# Shaping a helical minibinder for a LuxR-family regulator

The target, a two-component transcriptional regulator of the LuxR family from Polynucleobacter: MTIRVLLVDDFQILIWGIQKLIESDQNIELVGVANTHEQALLAVASQKPDLVLINAAMLENESIELIPEILKYAPTNILVISGTLEDELHDLVVIKGARGILNKNDTAQTLLKAIDRIHAGEIWVNRNATSRILLEIAKASTPKPKTEEQVKLESLTKKEHKIIQSIVVSSDKSYKVIASELNISEHTLRNHLAAIYGKVGVKSRMELYVFCLDHLKNT

The starting minibinder: SSEAEYERSRAQKRHYLEVLDRNLENIEEDLAEGDVDPEEREELIENRILARELMARFRAELQ

Predicted complex (target, then binder):
Amino acid sequence: MTIRVLLVDDFQILIWGIQKLIESDQNIELVGVANTHEQALLAVASQKPDLVLINAAMLENESIELIPEILKYAPTNILVISGTLEDELHDLVVIKGARGILNKNDTAQTLLKAIDRIHAGEIWVNRNATSRILLEIAKASTPKPKTEEQVKLESLTKKEHKIIQSIVVSSDKSYKVIASELNISEHTLRNHLAAIYGKVGVKSRMELYVFCLDHLKNT
Amino acid sequence: SSEAEYERSRAQKRHYLEVLDRNLENIEEDLAEGDVDPEEREELIENRILARELMARFRAELQ
């Protein structure tokens, strides 16, 4: 019964070294190598590895989402390796779902041990990151405050929402026509619009229209 | 789909529980050694309380 490992790396000399190391251990099998994110996702889906070993270089330039993407396709464990791992990247890969992180300066035996321990269900992370990761998890689990725009929209009365909806739908109609459709005077409509403009923080019908497109299009 | 999003949310909470459990183990080991200075010891105790509270919350959410 061997641990089936997929390697995600595009640096060929390092790939050769890791392949030789894994082949020296009878309990570990290298089932593939992926040189791109797309190759990694395809290989995870087809090979169903027990562990995915990822060079941190593959996660740079906002590519961290590869971690949760891999986890969508298989119940696998992710171990990240890096020669230099900034505290922020270390914490972020763990938050995104990695089971472990290893420094490239660690020994070859440490890599093999980490693979075995993670396969057995352990977390392999930097001990000195305990408080940072704890606080990041606490922060991530706290409900986000409403955006300023959401607060503005919630401050509108039911009547004001109805007026906004009429203006957005009828963007080419005069205020006289819109007021008639709402069964109010044009003077009354303009008073409501003054209140709406103040609450939303816009100065014109066009600005209101743009605000609504930016912040109401999910309904 | 909303079912897939629900399962991803639950998987994330399970992952957080396992990370927190490891953190709690590290805290308990450091406290047991007994050679930390008083300020560090107080910080460890506060972190232990927070870790336990978060784990209890996530366990309840997964019920």

The site centres on a target helix running through R127, T130, L134, I137 and S141, together with nearby V94, I95, R99 and I123. The binder meets it with two helices. It has 63 residues, so every higher residue number below belongs to the target. All structures and binding outcomes here come from computation, and none has been measured.

## The polar contacts

How does N26E, in helix 1, compare with the starting design?

Prediction: It is expected to be a much weaker binder. N26 hydrogen bonds to target R127 and rests against it. The mutant cannot be placed reliably, so its contacts offer no explanation, though another acid near binder E29 and D30 may be unfavorable.

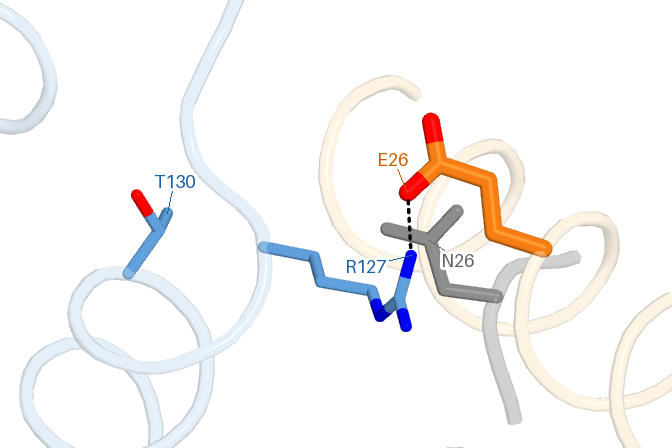
N26E beside target R127 and T130, with the old side chain gray, the new one orange and target residues blue. The close-ups each come from a single predicted structure, whose polar contacts are dashed; some don't hold up in repeat predictions, and the text doesn't count them.

What happens when N23Q lengthens an amide in helix 1?

Prediction: Predicted affinity stays about the same. N23 hydrogen bonds to the backbone of target T130, and glutamine also bonds to and lies against that residue. Binder E43 and N47 gain contacts with target S131, without evident benefit.

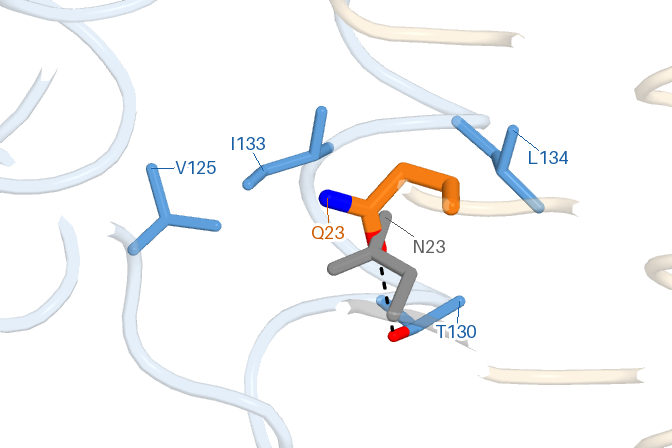
N23Q among target T130, I133 and L134.

What does removing a helix 1 side chain with E18G do?

Prediction: The mutant is predicted to bind about as well as the start. It loses a salt bridge to target R99 and most of its contact with I123. A new hydrogen bond from binder H15 to R99 may compensate.

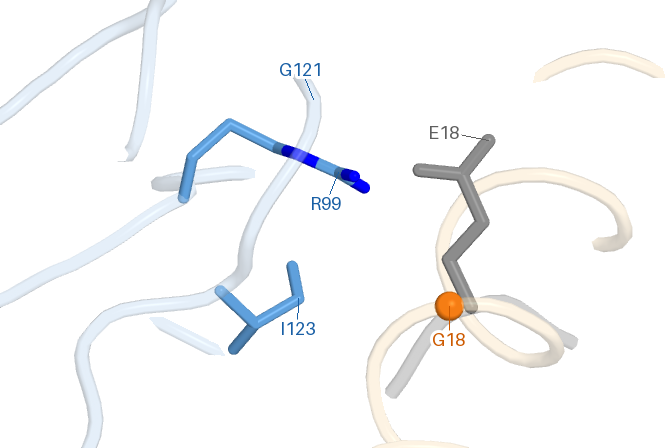
E18G near target R99 and I123.

How does the charge reversal R57E in helix 2 fare?

Prediction: Computed binding hardly changes. R57 hydrogen bonds to target S141, whereas glutamate finds no lasting partner, which suggests that this bond contributes little.

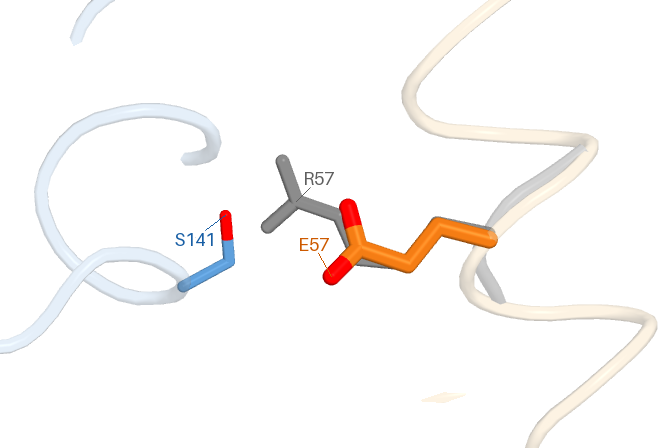
R57E next to target S141.

## The contacts around target V94, A138 and I123

What follows from H15N in helix 1?

Prediction: This replacement is predicted to destabilize the complex greatly. H15 hydrogen bonds to the backbone of target V94 and lies against G97. The mutant has no dependable modelled position, but the smaller asparagine plausibly cannot reproduce the ring's reach and flat surface.

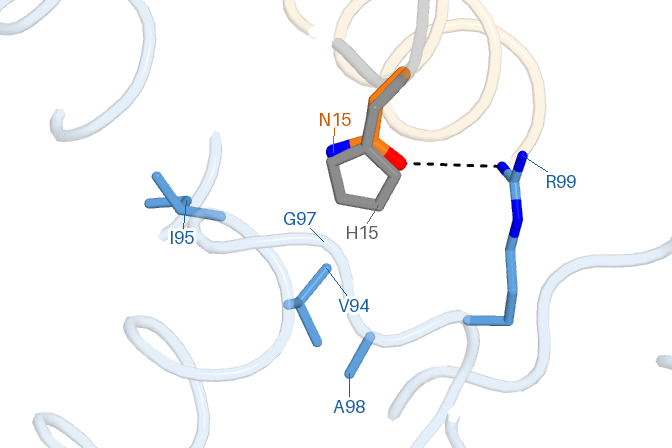
H15N near target V94, G97 and R99.

How does L54K, in helix 2, affect binding?

Prediction: It is predicted to diminish binding. L54 sits against target A138, and the mutant's placement is uncertain. A charged lysine probably suits this nonpolar patch less well than leucine does.

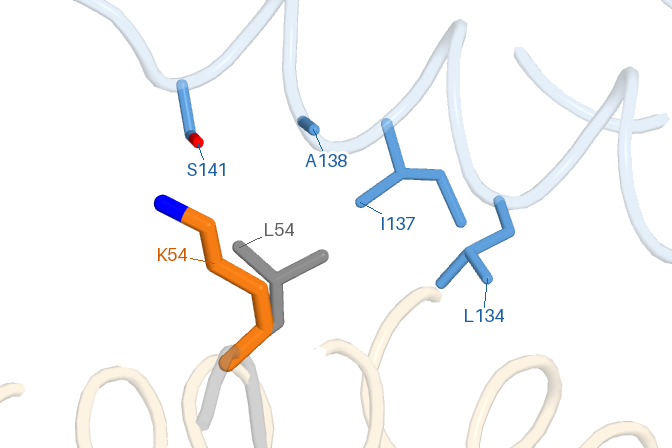
L54K laid onto the earlier design's pose, near target L134, I137 and A138.

What if position 18 takes a methyl side chain through E18A?

Prediction: Predicted affinity increases, and this mutant replaces the start as the best design so far. Alanine gives up the salt bridge to target R99 but keeps the contact with I123 that glycine nearly loses. That contact, along with alanine's greater preference for helices, may explain the difference. E18A is carried forward.

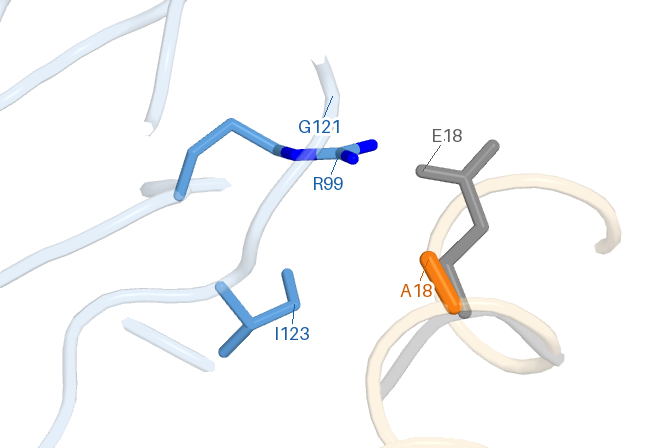
E18A near target R99 and I123.

## Target R127 and the patch around I137

With A18 in place, what is the effect of E29A in helix 1?

Prediction: The mutant is predicted to bind worse than the best design so far. E29 forms a salt bridge with target R127, which alanine only grazes. This charge pair appears more valuable than the one surrendered at position 18.

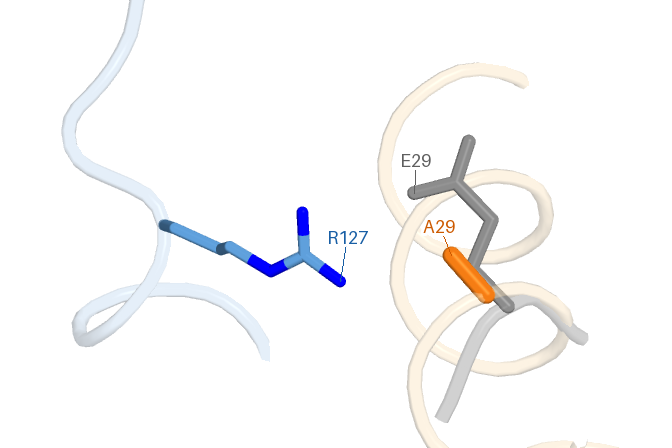
E29A beside target R127.

How does helix 2 respond to L54Y/F58Y?

Prediction: Predicted affinity decreases sharply. Y54 still meets target A138, and Y58 keeps I137 but loses S141. Binder Y16 also loses target I95, and R57 its bond to the S141 backbone, although H15 and N23 gain contacts. The larger, more polar side chains may shift the binder, but neither replacement can be blamed alone.

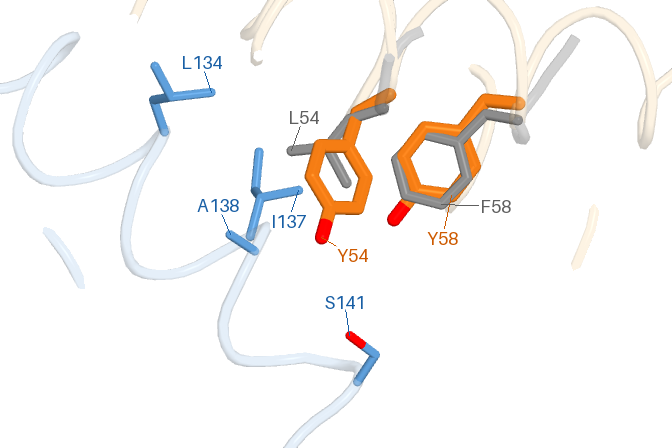
L54Y/F58Y near target I137, A138 and S141.

What comes of Y16S in helix 1?

Prediction: A far weaker binder is expected. Y16 spans target I95 and I137, while serine scarcely reaches I137. Binder Q12 gains a hydrogen bond to the I95 backbone, but N23 and N26 lose theirs to T130. The ring probably helps seat the helix by covering both isoleucines.

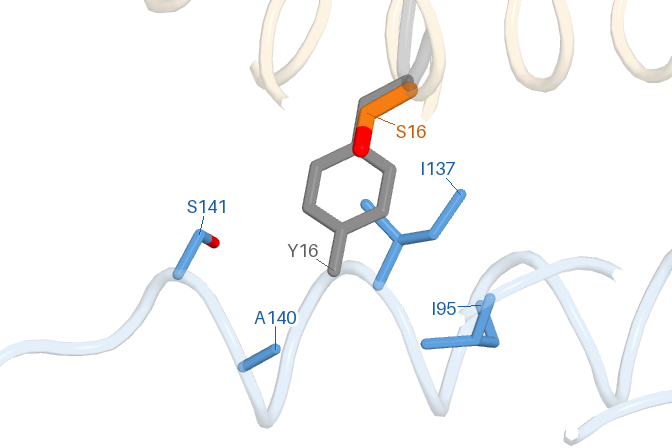
Y16S near target I95 and I137.

What happens when E29D keeps the charge on a shorter side chain?

Prediction: The replacement is predicted to destabilize the complex. Like alanine, aspartate hardly contacts target R127. Binder N26 also loses its bond to T130, while N47 gains contact with S131. The salt bridge seems to need glutamate's length as well as its charge.

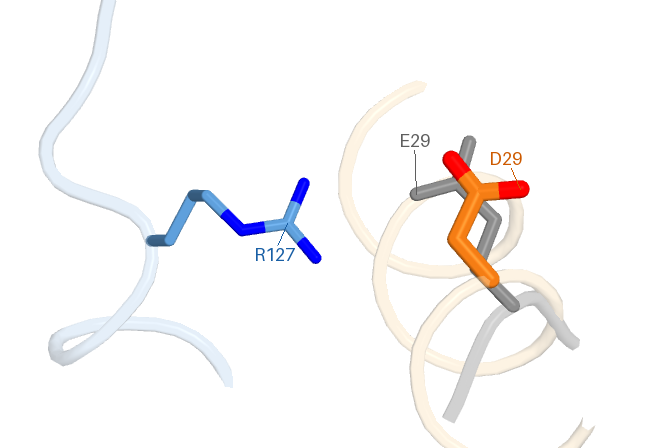
E29D beside target R127.

## Helix 1, from its start to target T130

How does S2P/S9E compare with the best design so far?

Prediction: Modelled binding is essentially unchanged. Neither position holds a steady contact with the target before or after, and the pair is not kept.

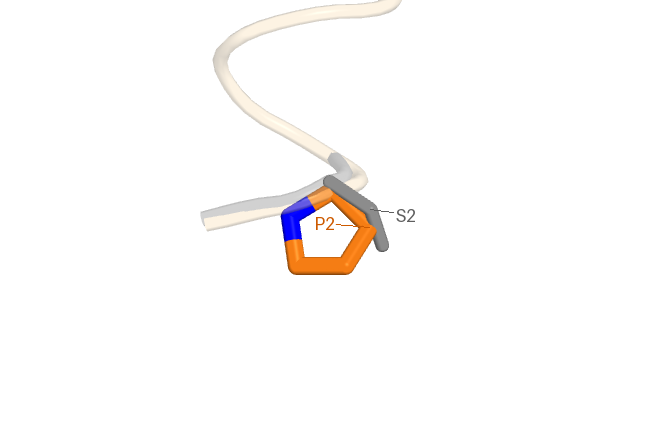
S2P, with no target residue close enough to be drawn.

What results when N23F/N26I makes two polar positions hydrophobic?

Prediction: The complex is predicted to be about as stable as before, and the pair is set aside. F23 touches target I133 and L134 as well as T130, and I26 stays against R127, but both positions lose their hydrogen bonds. Binder E43 and N47 gain bonds to S131, while V19 loses I137. Gains and losses may cancel.

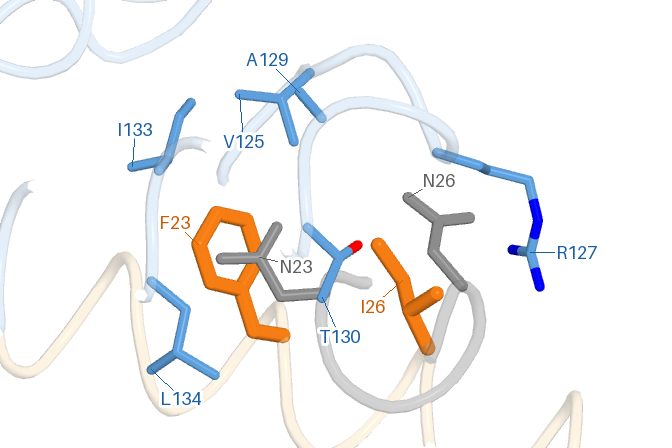
N23F/N26I near target R127, T130, I133 and L134.

What does the single replacement N23V do?

Prediction: It is predicted to boost binding, and V23 joins A18 in the best design so far. Valine stays against target T130 without the backbone hydrogen bond. No new contact explains the gain, though a nonpolar side chain may cost less to bury than an amide.

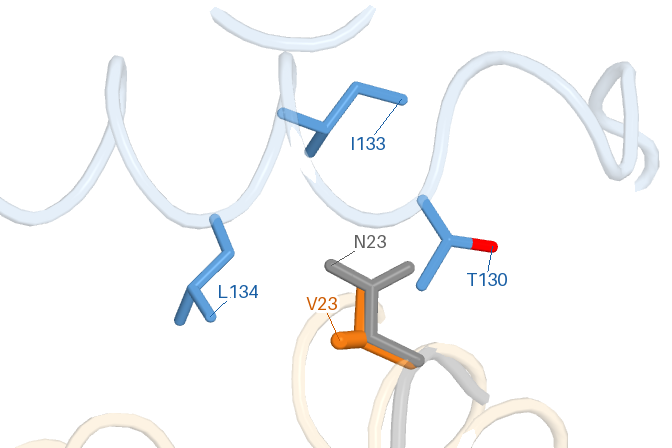
N23V among target T130, I133 and L134.

From there, how does V23L/N26F fare?

Prediction: This mutant is expected to be a stronger binder, and both replacements are kept. L23 extends the contact from target T130 to I133 and L134. F26 gives up hydrogen bonds to R127 and T130 but lies against R127, where an aromatic ring could interact favorably with the positive charge. Binder N47 gains a bond to S131, and R22 no longer sits close to the like-charged R127. Neither replacement is tested alone, so the credit belongs to the pair.

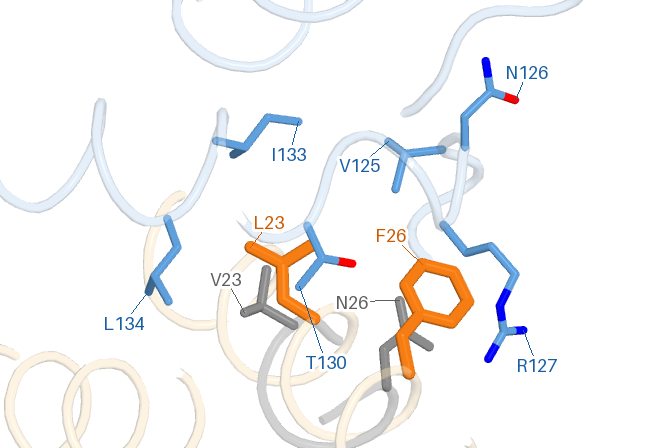
V23L/N26F near target R127, T130, I133 and L134.

## The whole interface

The best design overall carries E18A/N23L/N26F. It is predicted to bind far better than the start, and its interface is modelled with confidence.

Its sequence: SSEAEYERSRAQKRHYLAVLDRLLEFIEEDLAEGDVDPEEREELIENRILARELMARFRAELQ

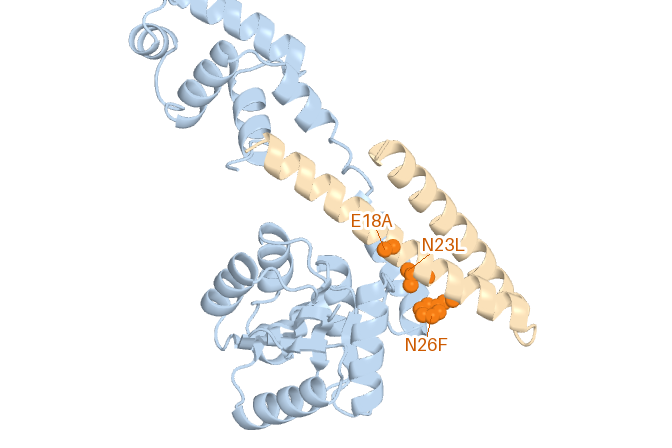
The final complex, with the target pale blue, the binder pale orange and side chains that differ from the start as orange spheres.

The predictions favor a binder that covers this target's nonpolar surface and keeps a few well-placed polar contacts. On helix 1, they favor histidine at 15 for the target V94 backbone, a large ring at 16 across I95 and I137, and glutamate at 29 to reach R127. Alanine suits position 18 beside I123. Position 23 does well with an aliphatic side chain against T130, best of all leucine paired with phenylalanine at 26. On helix 2, they favor keeping L54 and F58 against target A138 and I137.

The changes to avoid are an acid at 26, smaller side chains at 15, 16 or 29, lysine at 54, and tyrosines at 54 and 58 together. The salt bridge from binder position 18 and the hydrogen bond from position 57 appear dispensable.